# Mutating a minibinder against a mussel C1q domain

The target is a C1q domain-containing protein from Mytilus.

Target sequence: MRAATLQTFLHLQQQIDNSTEQVVMTAHPSSSSTKTGIIKFDNVAFSVGIANLSAFKSSGKFVCEKEGLYLFSVSIVSATNHAYFSMYQNNNVLSYTYIGYNSNNPSTLRYTGTAVHALQLRLNDSVWVYYDVPFHVESGFWSTFTIAKIK

Starting binder: SKEELKEIEKILKQRAKDFEKEYNVKIDQDSKISKDGKSLSLNFVFSPKKNGKKLTEEELAEIVNKFIEFIFESAQQ

Modelled complex:
């Protein structure tokens, strides 16, 4: 009886832990802009497991509340060809991502750049996206910041 | 671990190739794992395939969003 009761408790605790460890977010810029600084994806379309969502909306920084391995994607649509953005973890640049359109016919009015990162995060690590030079960032479903904790 | 990120890199690069075949687009990709083995970075550039139809800006954005969904589906298994 005691062993069977303990097994039931451990199983239930594991279910609770799994449900509370899920972190998912999809967000977009609420308005189009051309500026520098931290790109704010302040229109959150979907979110699970993020307690301080208002801080993300105001700062543009995702702050890790649950340690683990995360997958991030940033896709930006821009009217500016040959632009680029940078991804940061804390104060360290992870990458520079080119925004452009490579084709046999390059004449277009909008360009895209897509970065994907797998990052090991500790509590309070921040992840954010930065304009190094001014470029146009399209709002709405055109530009997307996506987060998922995968382990 | 760095080994874990290398496996993820392999999976995601293959997923991009599978998407390229399924959606009739060209995807140029570039990836790097950090020296400390704690981050993996991938960049993707989408364009129409040779002799494929020209894509509108809206169609390109939709394709990129579908790609992101495709990538994340495998990560959430």
């Amino acid at each position: 009886m005691r062993a069977a009761t303990l097994q039931t408790f451990l199983h239930l605790q594991q279910q609770i832990d799994n449900s509370t460890e899920q972190v998912v977010m999809t967000a977009h810029p609420s308005s189009s802009s051309t500026k520098t600084g931290i790109i704010k994806f302040d229109n959150v379309a979907f979110s699970v497991g993020i307690a301080n969502l208002s801080a993300f909306k105001s700062s543009g920084k995702f702050v890790c509340e649950k340690e683990g391995l995360y997958l991030f994607s940033v896709s930006i649509v821009s009217a500016t060809n040959h632009a680029y953005f940078s991804m940061y973890q804390n104060n360290n640049v992870l990458s520079y991502t080119y925004i452009g359109y490579n084709s046999n016919n390059p004449s277009t009015l909008r360009y895209t750049g897509t970065a994907v990162h797998a990052l090991q995060l500790r509590l309070n690590d921040s992840v954010w996206v930065y304009y190094d030079v001014p470029f146009h960032v399209e709002s709405g479903f055109w530009s997307t910041f996506t987060i998922a904790k995968i382990k | 671990s760095k080994e874990e990120l290398k496996e993820i890199e392999k999976i995601l690069k293959q997923r991009a190739k599978d998407f390229e075949k399924e959606y009739n687009v060209k995807i140029d990709q570039d990836s790097k794992i950090s020296k400390d083995g704690k981050s993996l970075s991938l960049n993707f550039v989408f364009s129409p395939k040779k002799n494929g139809k020209k894509l509108t800006e809206e169609e390109l954005a939709e394709i990129v969003n579908k790609f992101i969904e495709f990538i994340f589906e495998s990560a959430q298994q």

Every structure and outcome here is predicted, and none rests on a binding measurement.

## 1. A61Q + F72I

Against the target, the A61Q + F72I mutant is predicted to perform far worse than the working design, here the starting binder. In the binder's second helix, Phe72 spreads across target Leu71, Phe72, Ser73, Thr146 and Ala148, whereas isoleucine reaches only Leu71. On the same helix, Gln61 adds hydrogen bonds to target Thr112 and the Trp142 backbone, apparently without making up for the lost packing.

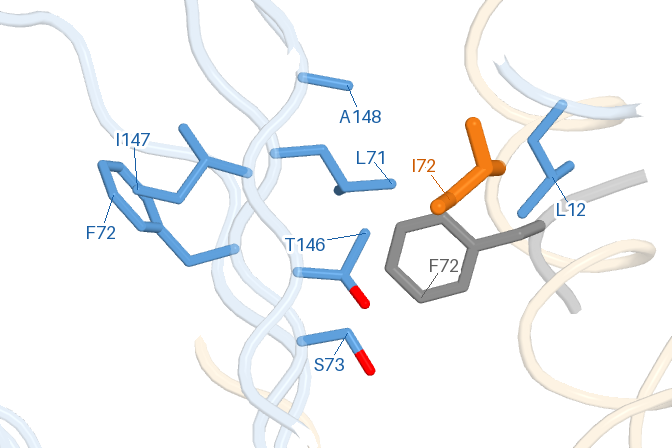
F72I beside target Leu71, Ser73, Thr146 and Ala148, with the old side chain gray, the new one orange and target residues blue. Dashes in these pictures mark polar contacts in a single prediction; only those that persist from model to model count as bonds in the text.

## 2. L5D + L12T

Carrying L5D + L12T, the binder is expected to attach much less firmly, and it has no reliable placement. Both leucines lie in its first helix, Leu5 grazing target Leu69 and Ala118, and Leu12 grazing target Leu71 and Val116. Small polar replacements may suit these greasy surroundings poorly, or may weaken the binder's own fold.

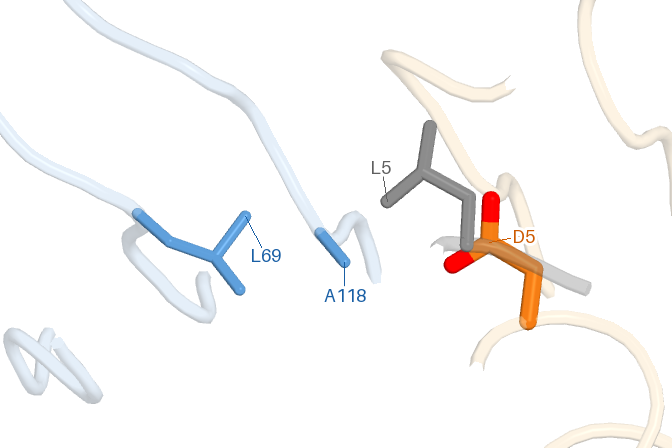
L5D with target Leu69 and Ala118.

## 3. L40I + V45T

The L40I + V45T mutant shows a large predicted loss of affinity. Both positions belong to the binder's second strand. Ile40 retains leucine's backbone hydrogen bond and packing with target Ala118, while Thr45 gives up only faint contact with target Gly100 and Asn102. Such small changes do not explain the drop.

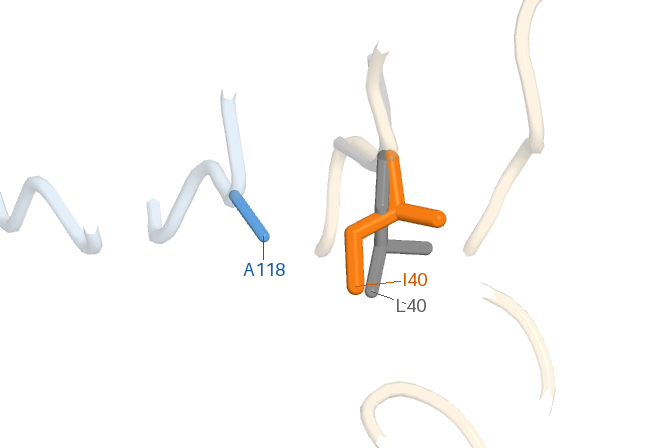
L40I with target Ala118.

## 4. L5H + F46K

As a result of L5H + F46K, computed affinity falls sharply, and the binding arrangement becomes uncertain. Binder Phe46, on the second strand, only brushes target Tyr101 and Thr114, and Leu5 is similarly peripheral. Losing two hydrophobic side chains may therefore disturb the binder's internal packing more than the interface itself.

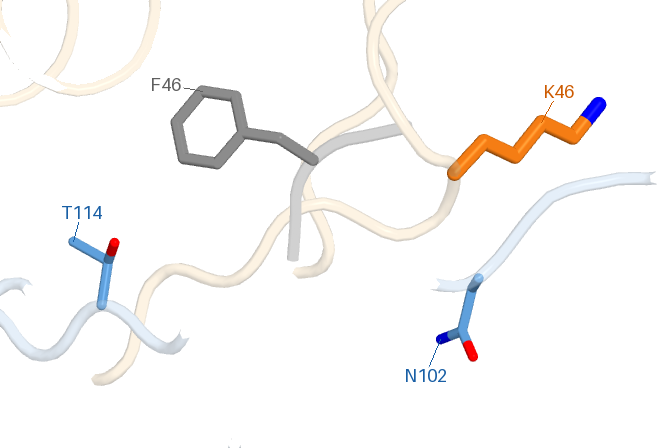
F46K near target Asn102 and Thr114, with the mutant overlaid on the earlier design's pose.

## 5. N43L + K50F + L60F

The N43L + K50F + L60F mutant is predicted to fare far worse than the working design. On the binder's second strand, Asn43 hydrogen-bonds to target Thr97; leucine cannot, and leans on target Ala115 instead. Phe60, in the second helix, keeps target Thr112 but loses Tyr101, and Phe50, in a loop, finds no lasting partner. Binder Glu57 also loses its bonds to the target backbone, leaving several plausible causes.

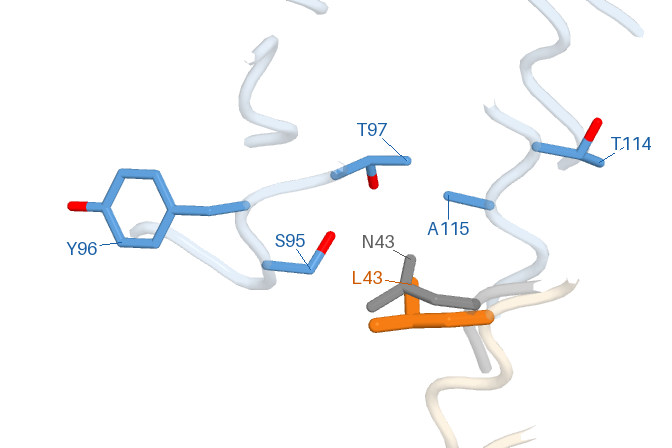
N43L among target Tyr96, Thr97 and Ala115.

## 6. L40F + N43E + L60V

With L40F + N43E + L60V, the binder should attach much more weakly, according to the prediction. Phe40 preserves the contacts with target Ala118. Glu43 trades the hydrogen bond to target Thr97 for one to the Tyr98 backbone, and the shorter Val60 loses target Tyr101 and scarcely reaches Thr112. Binder Ser41 and Leu42 lose a hydrogen bond and packing, respectively, suggesting a less snug strand.

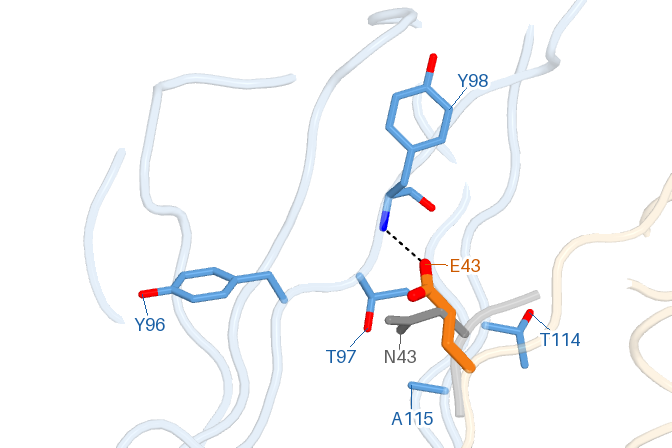
N43E beside target Thr97 and Tyr98.

## 7. E4D + L40M + I68H

Mutant E4D + L40M + I68H brings a steep loss in predicted affinity. Asp4, in the first helix, maintains the salt bridge to target Lys151, and Met40 maintains contact with target Ala118. In the second helix, Ile68 rests against target Ser73, while histidine hydrogen-bonds to both Ser73 and Thr146. Burying a polar ring may cost more than those bonds repay, though binder Ser41 and Leu42 again lose contacts too.

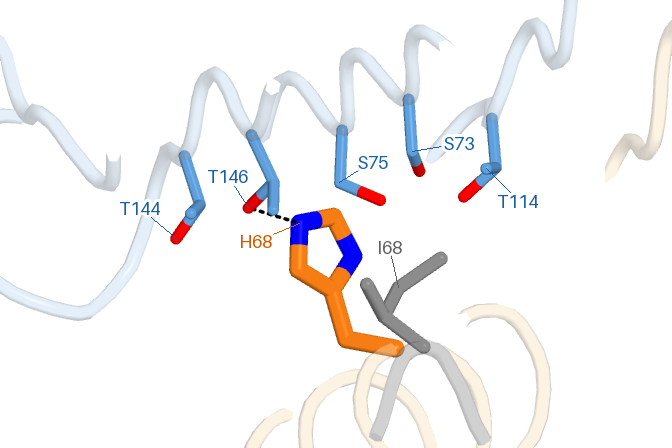
I68H with target Ser73, Ser75, Thr144 and Thr146.

## 8. L40W + F72Y

Following L40W + F72Y, modelled affinity drops greatly, and no trustworthy complex emerges. Tryptophan adds considerable bulk where binder Leu40 meets target Ala118, and tyrosine adds a hydroxyl to a ring already in close contact with the target. Crowding at either site is plausible but unconfirmed.

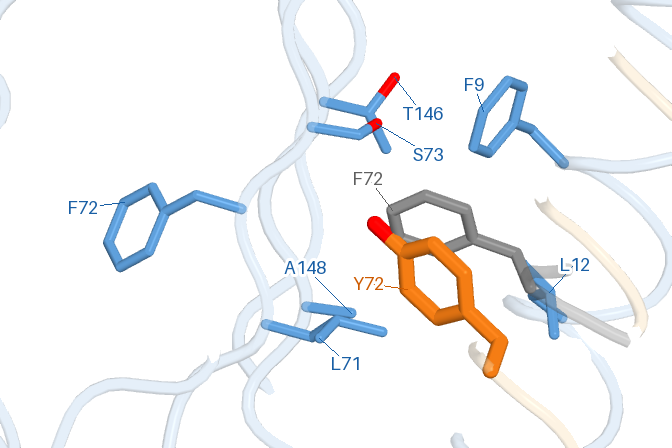
F72Y near target Leu71, Ser73, Thr146 and Ala148.

## 9. L60V + N65Q + F72Y

Against the target, L60V + N65Q + F72Y is predicted to do far worse than the working design. Tyr72 hydrogen-bonds to the backbone of target Leu71, Ser73 and Thr146. In the same helix, Gln65 bonds to target Thr144, which asparagine only skimmed. Val60 again loses packing. Extra hydrogen bonds need not help, since polar groups must shed water to form them.

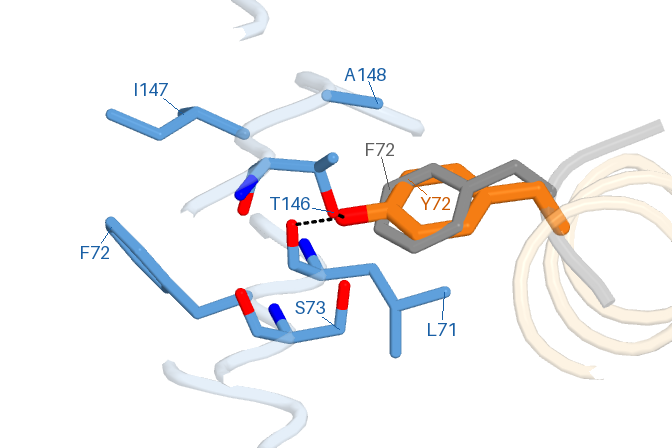
F72Y with target Leu71, Ser73 and Thr146.

## 10. L5V + K32Y

Carrying L5V + K32Y, the binder is expected to hold on far less firmly. Val5 still grazes target Leu69 but no longer Ala118, and Tyr32, on the first strand, loses lysine's marginal contact with target Leu94. The interface offers little explanation; valine's poorer fit in helices might contribute.

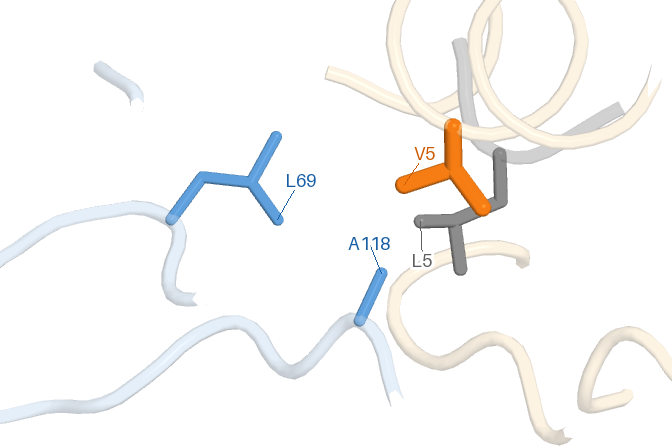
L5V with target Leu69 and Ala118.

## 11. E4L + E57S + V64A

The E4L + E57S + V64A mutant shows a predicted gain in affinity. Leu4 exchanges the salt bridge with target Lys151 for packing against that lysine and Leu69, plausibly a good match for their hydrocarbon surfaces. In the second helix, Ser57 keeps a hydrogen bond to the target Arg110 backbone but releases Leu109. Ala64, like valine, only brushes target Ser75, Thr112 and Thr114. No mutation can be credited alone, and all three enter the working design.

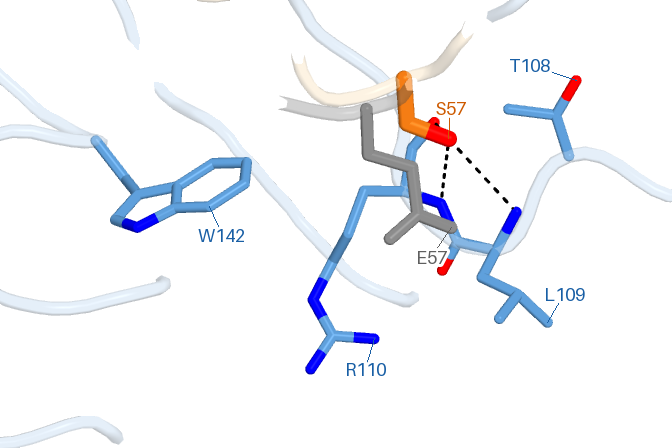
E57S beside target Leu109 and Arg110.

## 12. L12W + L42F

As a result of L12W + L42F, predicted affinity decreases sharply. Trp12 presses against target Leu71 and Val116, which leucine hardly reached. On the second strand, Phe42 keeps its backbone bond to target Val116 but loses the side-chain packing. Binder Leu4 and Leu40 lose packing as well, so the two large rings may be propping the surfaces apart.

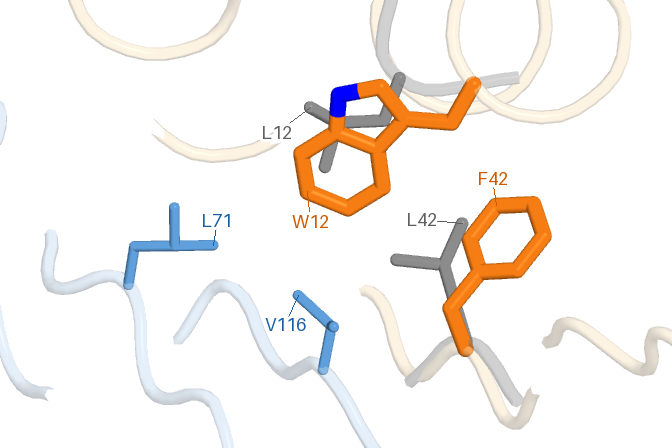
L42F and L12W with target Leu71 and Val116.

## 13. K38R + F72T

The K38R + F72T mutant is predicted to outperform the working design. Arg38, in a loop, keeps the backbone pairing with target Gln120 and adds another hydrogen bond and packing there, despite the nearby positive charge of target Arg122. Thr72 replaces broad aromatic contact with a hydrogen bond and packing at target Thr146. The pose shifts, bringing binder Pro48, Lys54 and Leu55 into contact with the target loop at Ser103 and Asn104. The gain may owe something to this reseating, and both mutations are carried forward.

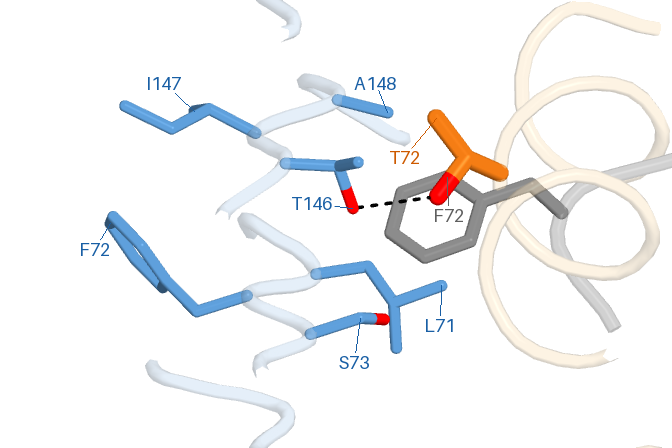
F72T with target Leu71, Ser73, Thr146 and Ala148.

## 14. F44V + K53L + Q76S

With F44V + K53L + Q76S, the binder is expected to attach less firmly. On the second strand, Val44 keeps the contacts with target Thr114 but loses Val116. Ser76, ending the second helix, loses glutamine's packing against target Val24, and Leu53 has no steady partner. Binder Lys54 and Leu55 also give up contacts with the target loop. These losses probably add up.

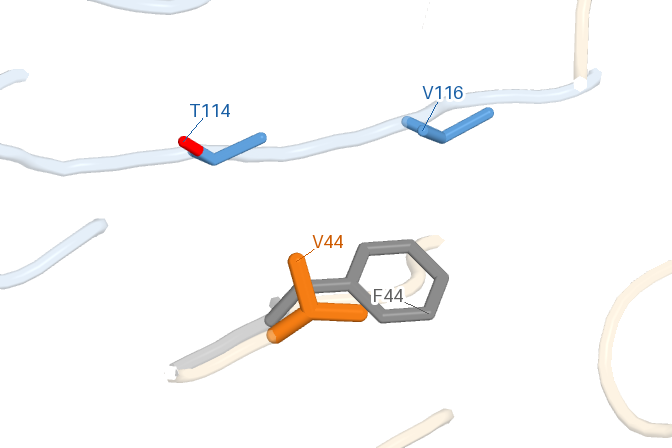
F44V with target Thr114 and Val116.

## 15. K54R + I71K

Mutant K54R + I71K is about level with the working design in predicted affinity. Arg54 loses lysine's contact with target Asn104 and Asn105. In the second helix, Ile71 lies against target Leu71 and Val116, whereas lysine, in a shifted pose, forms a salt bridge with target Asp17 and touches Val24. Gains and losses seem to cancel, and neither mutation is kept.

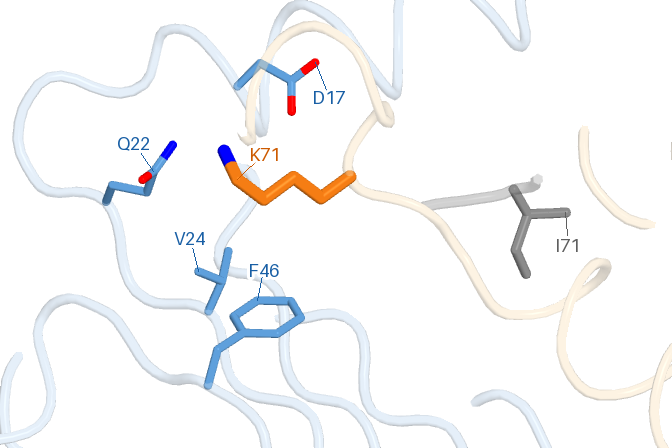
I71K near target Asp17 and Val24, with the old binder overlaid on the new pose.

## 16. L12K + S39T + E58D

Following L12K + S39T + E58D, computed affinity plunges, and the binder's position is unresolved. Glu58, in the second helix, hydrogen-bonds to target Ser107 and Thr108 and lies against Trp142; the shorter aspartate may fall short. Lys12 puts a charge near hydrophobic target Leu71 and Val116, while Thr39 alters a strand position with little target contact.

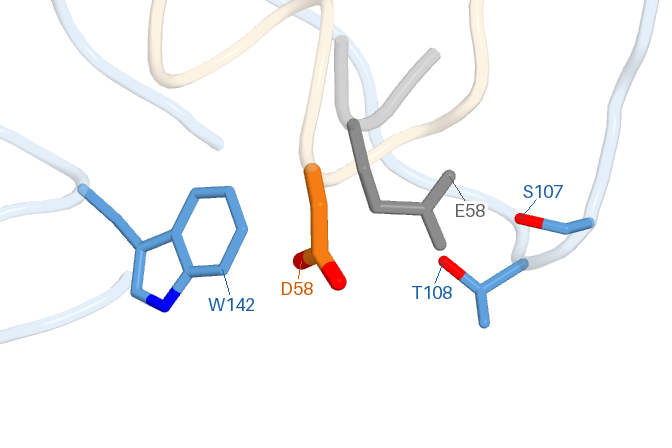
E58D near target Ser107, Thr108 and Trp142, with the mutant overlaid on the earlier design's pose.

## 17. S1H + S39W + L55S

Against the target, S1H + S39W + L55S is predicted to perform worse than the working design. Trp39 gains packing against target Leu94 and Leu119, and the terminal His1 makes no stable contact. Ser55, however, loses Leu55's hydrogen bonds to target Ser103, Asn104 and Asn105. Because these use the binder's backbone, leucine may help by holding its loop in shape.

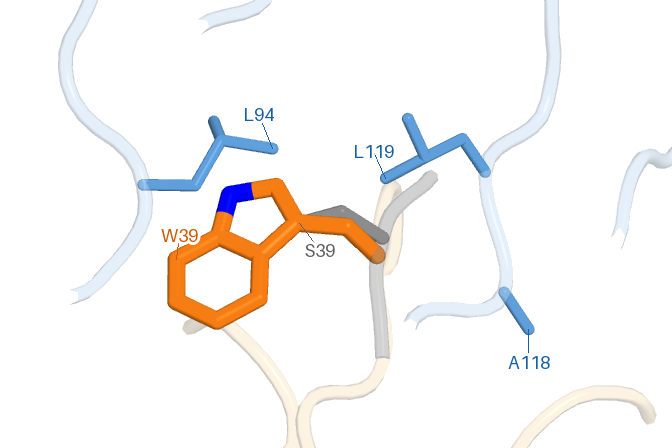
S39W with target Leu94 and Leu119.

## 18. F44L + K53R

Carrying F44L + K53R, the binder is expected to attach about as firmly as before. Leu44 keeps target Thr114 but loses Val116, as valine did, so that contact appears dispensable. Arg53 has no steady partner. Binder Ser47, Pro48 and Leu60 pick up target Tyr101, perhaps offsetting lost contacts with Ser103 and Asn104. The working design is unchanged.

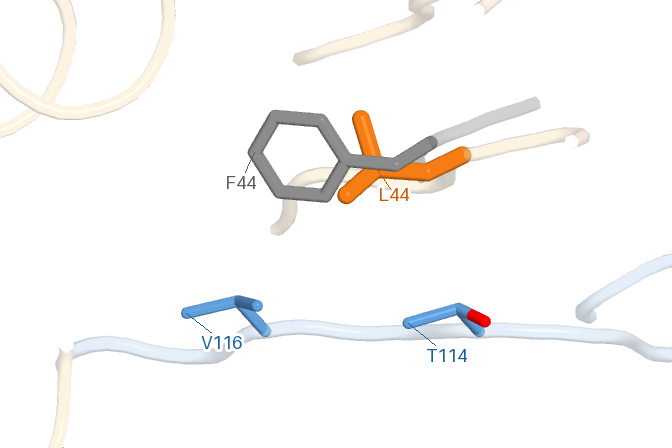
F44L with target Thr114 and Val116.

## 19. S1N + N65D + I68E

The S1N + N65D + I68E mutant shows a large predicted loss of affinity, with no dependable pose. Binder Asn65 hydrogen-bonds to target Thr144 and the Trp142 backbone, and Ile68 covers target Ser73, Val74, Ser75 and Thr144. Two negative charges against this uncharged surface are probably costly, and aspartate cannot donate hydrogen bonds as asparagine does. Position 1, at the interface's edge, seems less likely to matter.

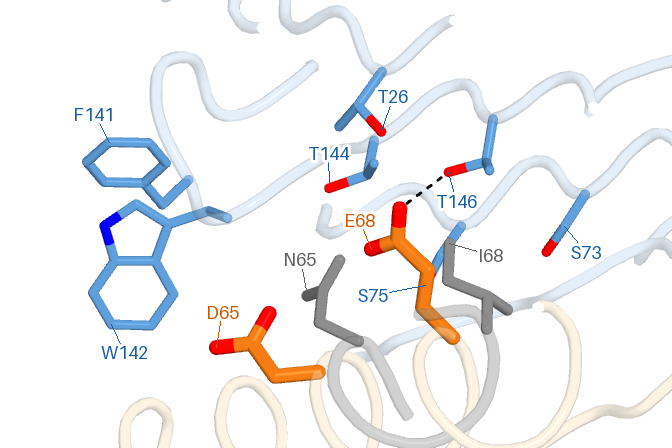
I68E and N65D near target Ser73, Ser75, Trp142 and Thr144.

## What the target wants from a binder

The best design comes from mutant 13 and carries E4L + K38R + E57S + V64A + F72T. It has a confidently modelled interface and is predicted to bind far better than the starting binder.

Final binder: SKELLKEIEKILKQRAKDFEKEYNVKIDQDSKISKDGRSLSLNFVFSPKKNGKKLTSEELAEIANKFIEFITESAQQ

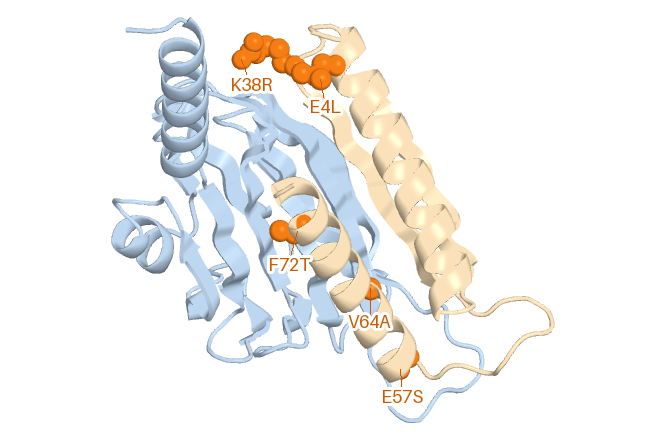
The final complex, with the target pale blue, the binder pale orange and side chains differing from the start as orange spheres.

The predictions favor a binder strand whose residues 40, 42 and 44 pair through their backbones with target Ala118, Val116 and Thr114, extended by Arg38 at target Gln120. They favor leucine at 40 and 42, phenylalanine or leucine at 44, and polar Ser41 and Asn43 facing target His117 and Thr97.

Along the binder's second helix, the preferred design has Ser57 and Glu58 bonding to the target loop around Thr108, leucine at 60, small alanines at 61 and 64, neutral Asn65, hydrophobic Ile68, and Thr72 bonding to target Thr146. Binder Leu55 accompanies the backbone bonds to target Ser103 through Asn105, and Leu4 covers target Leu69.

The predictions discourage replacing binder Leu5 or Leu12 despite their sparse contacts, and disfavor aromatic rings at 40 and 42, tyrosine at 72, and histidine or glutamate at 68. Because every mutant combines several changes, these preferences remain inferences about individual positions.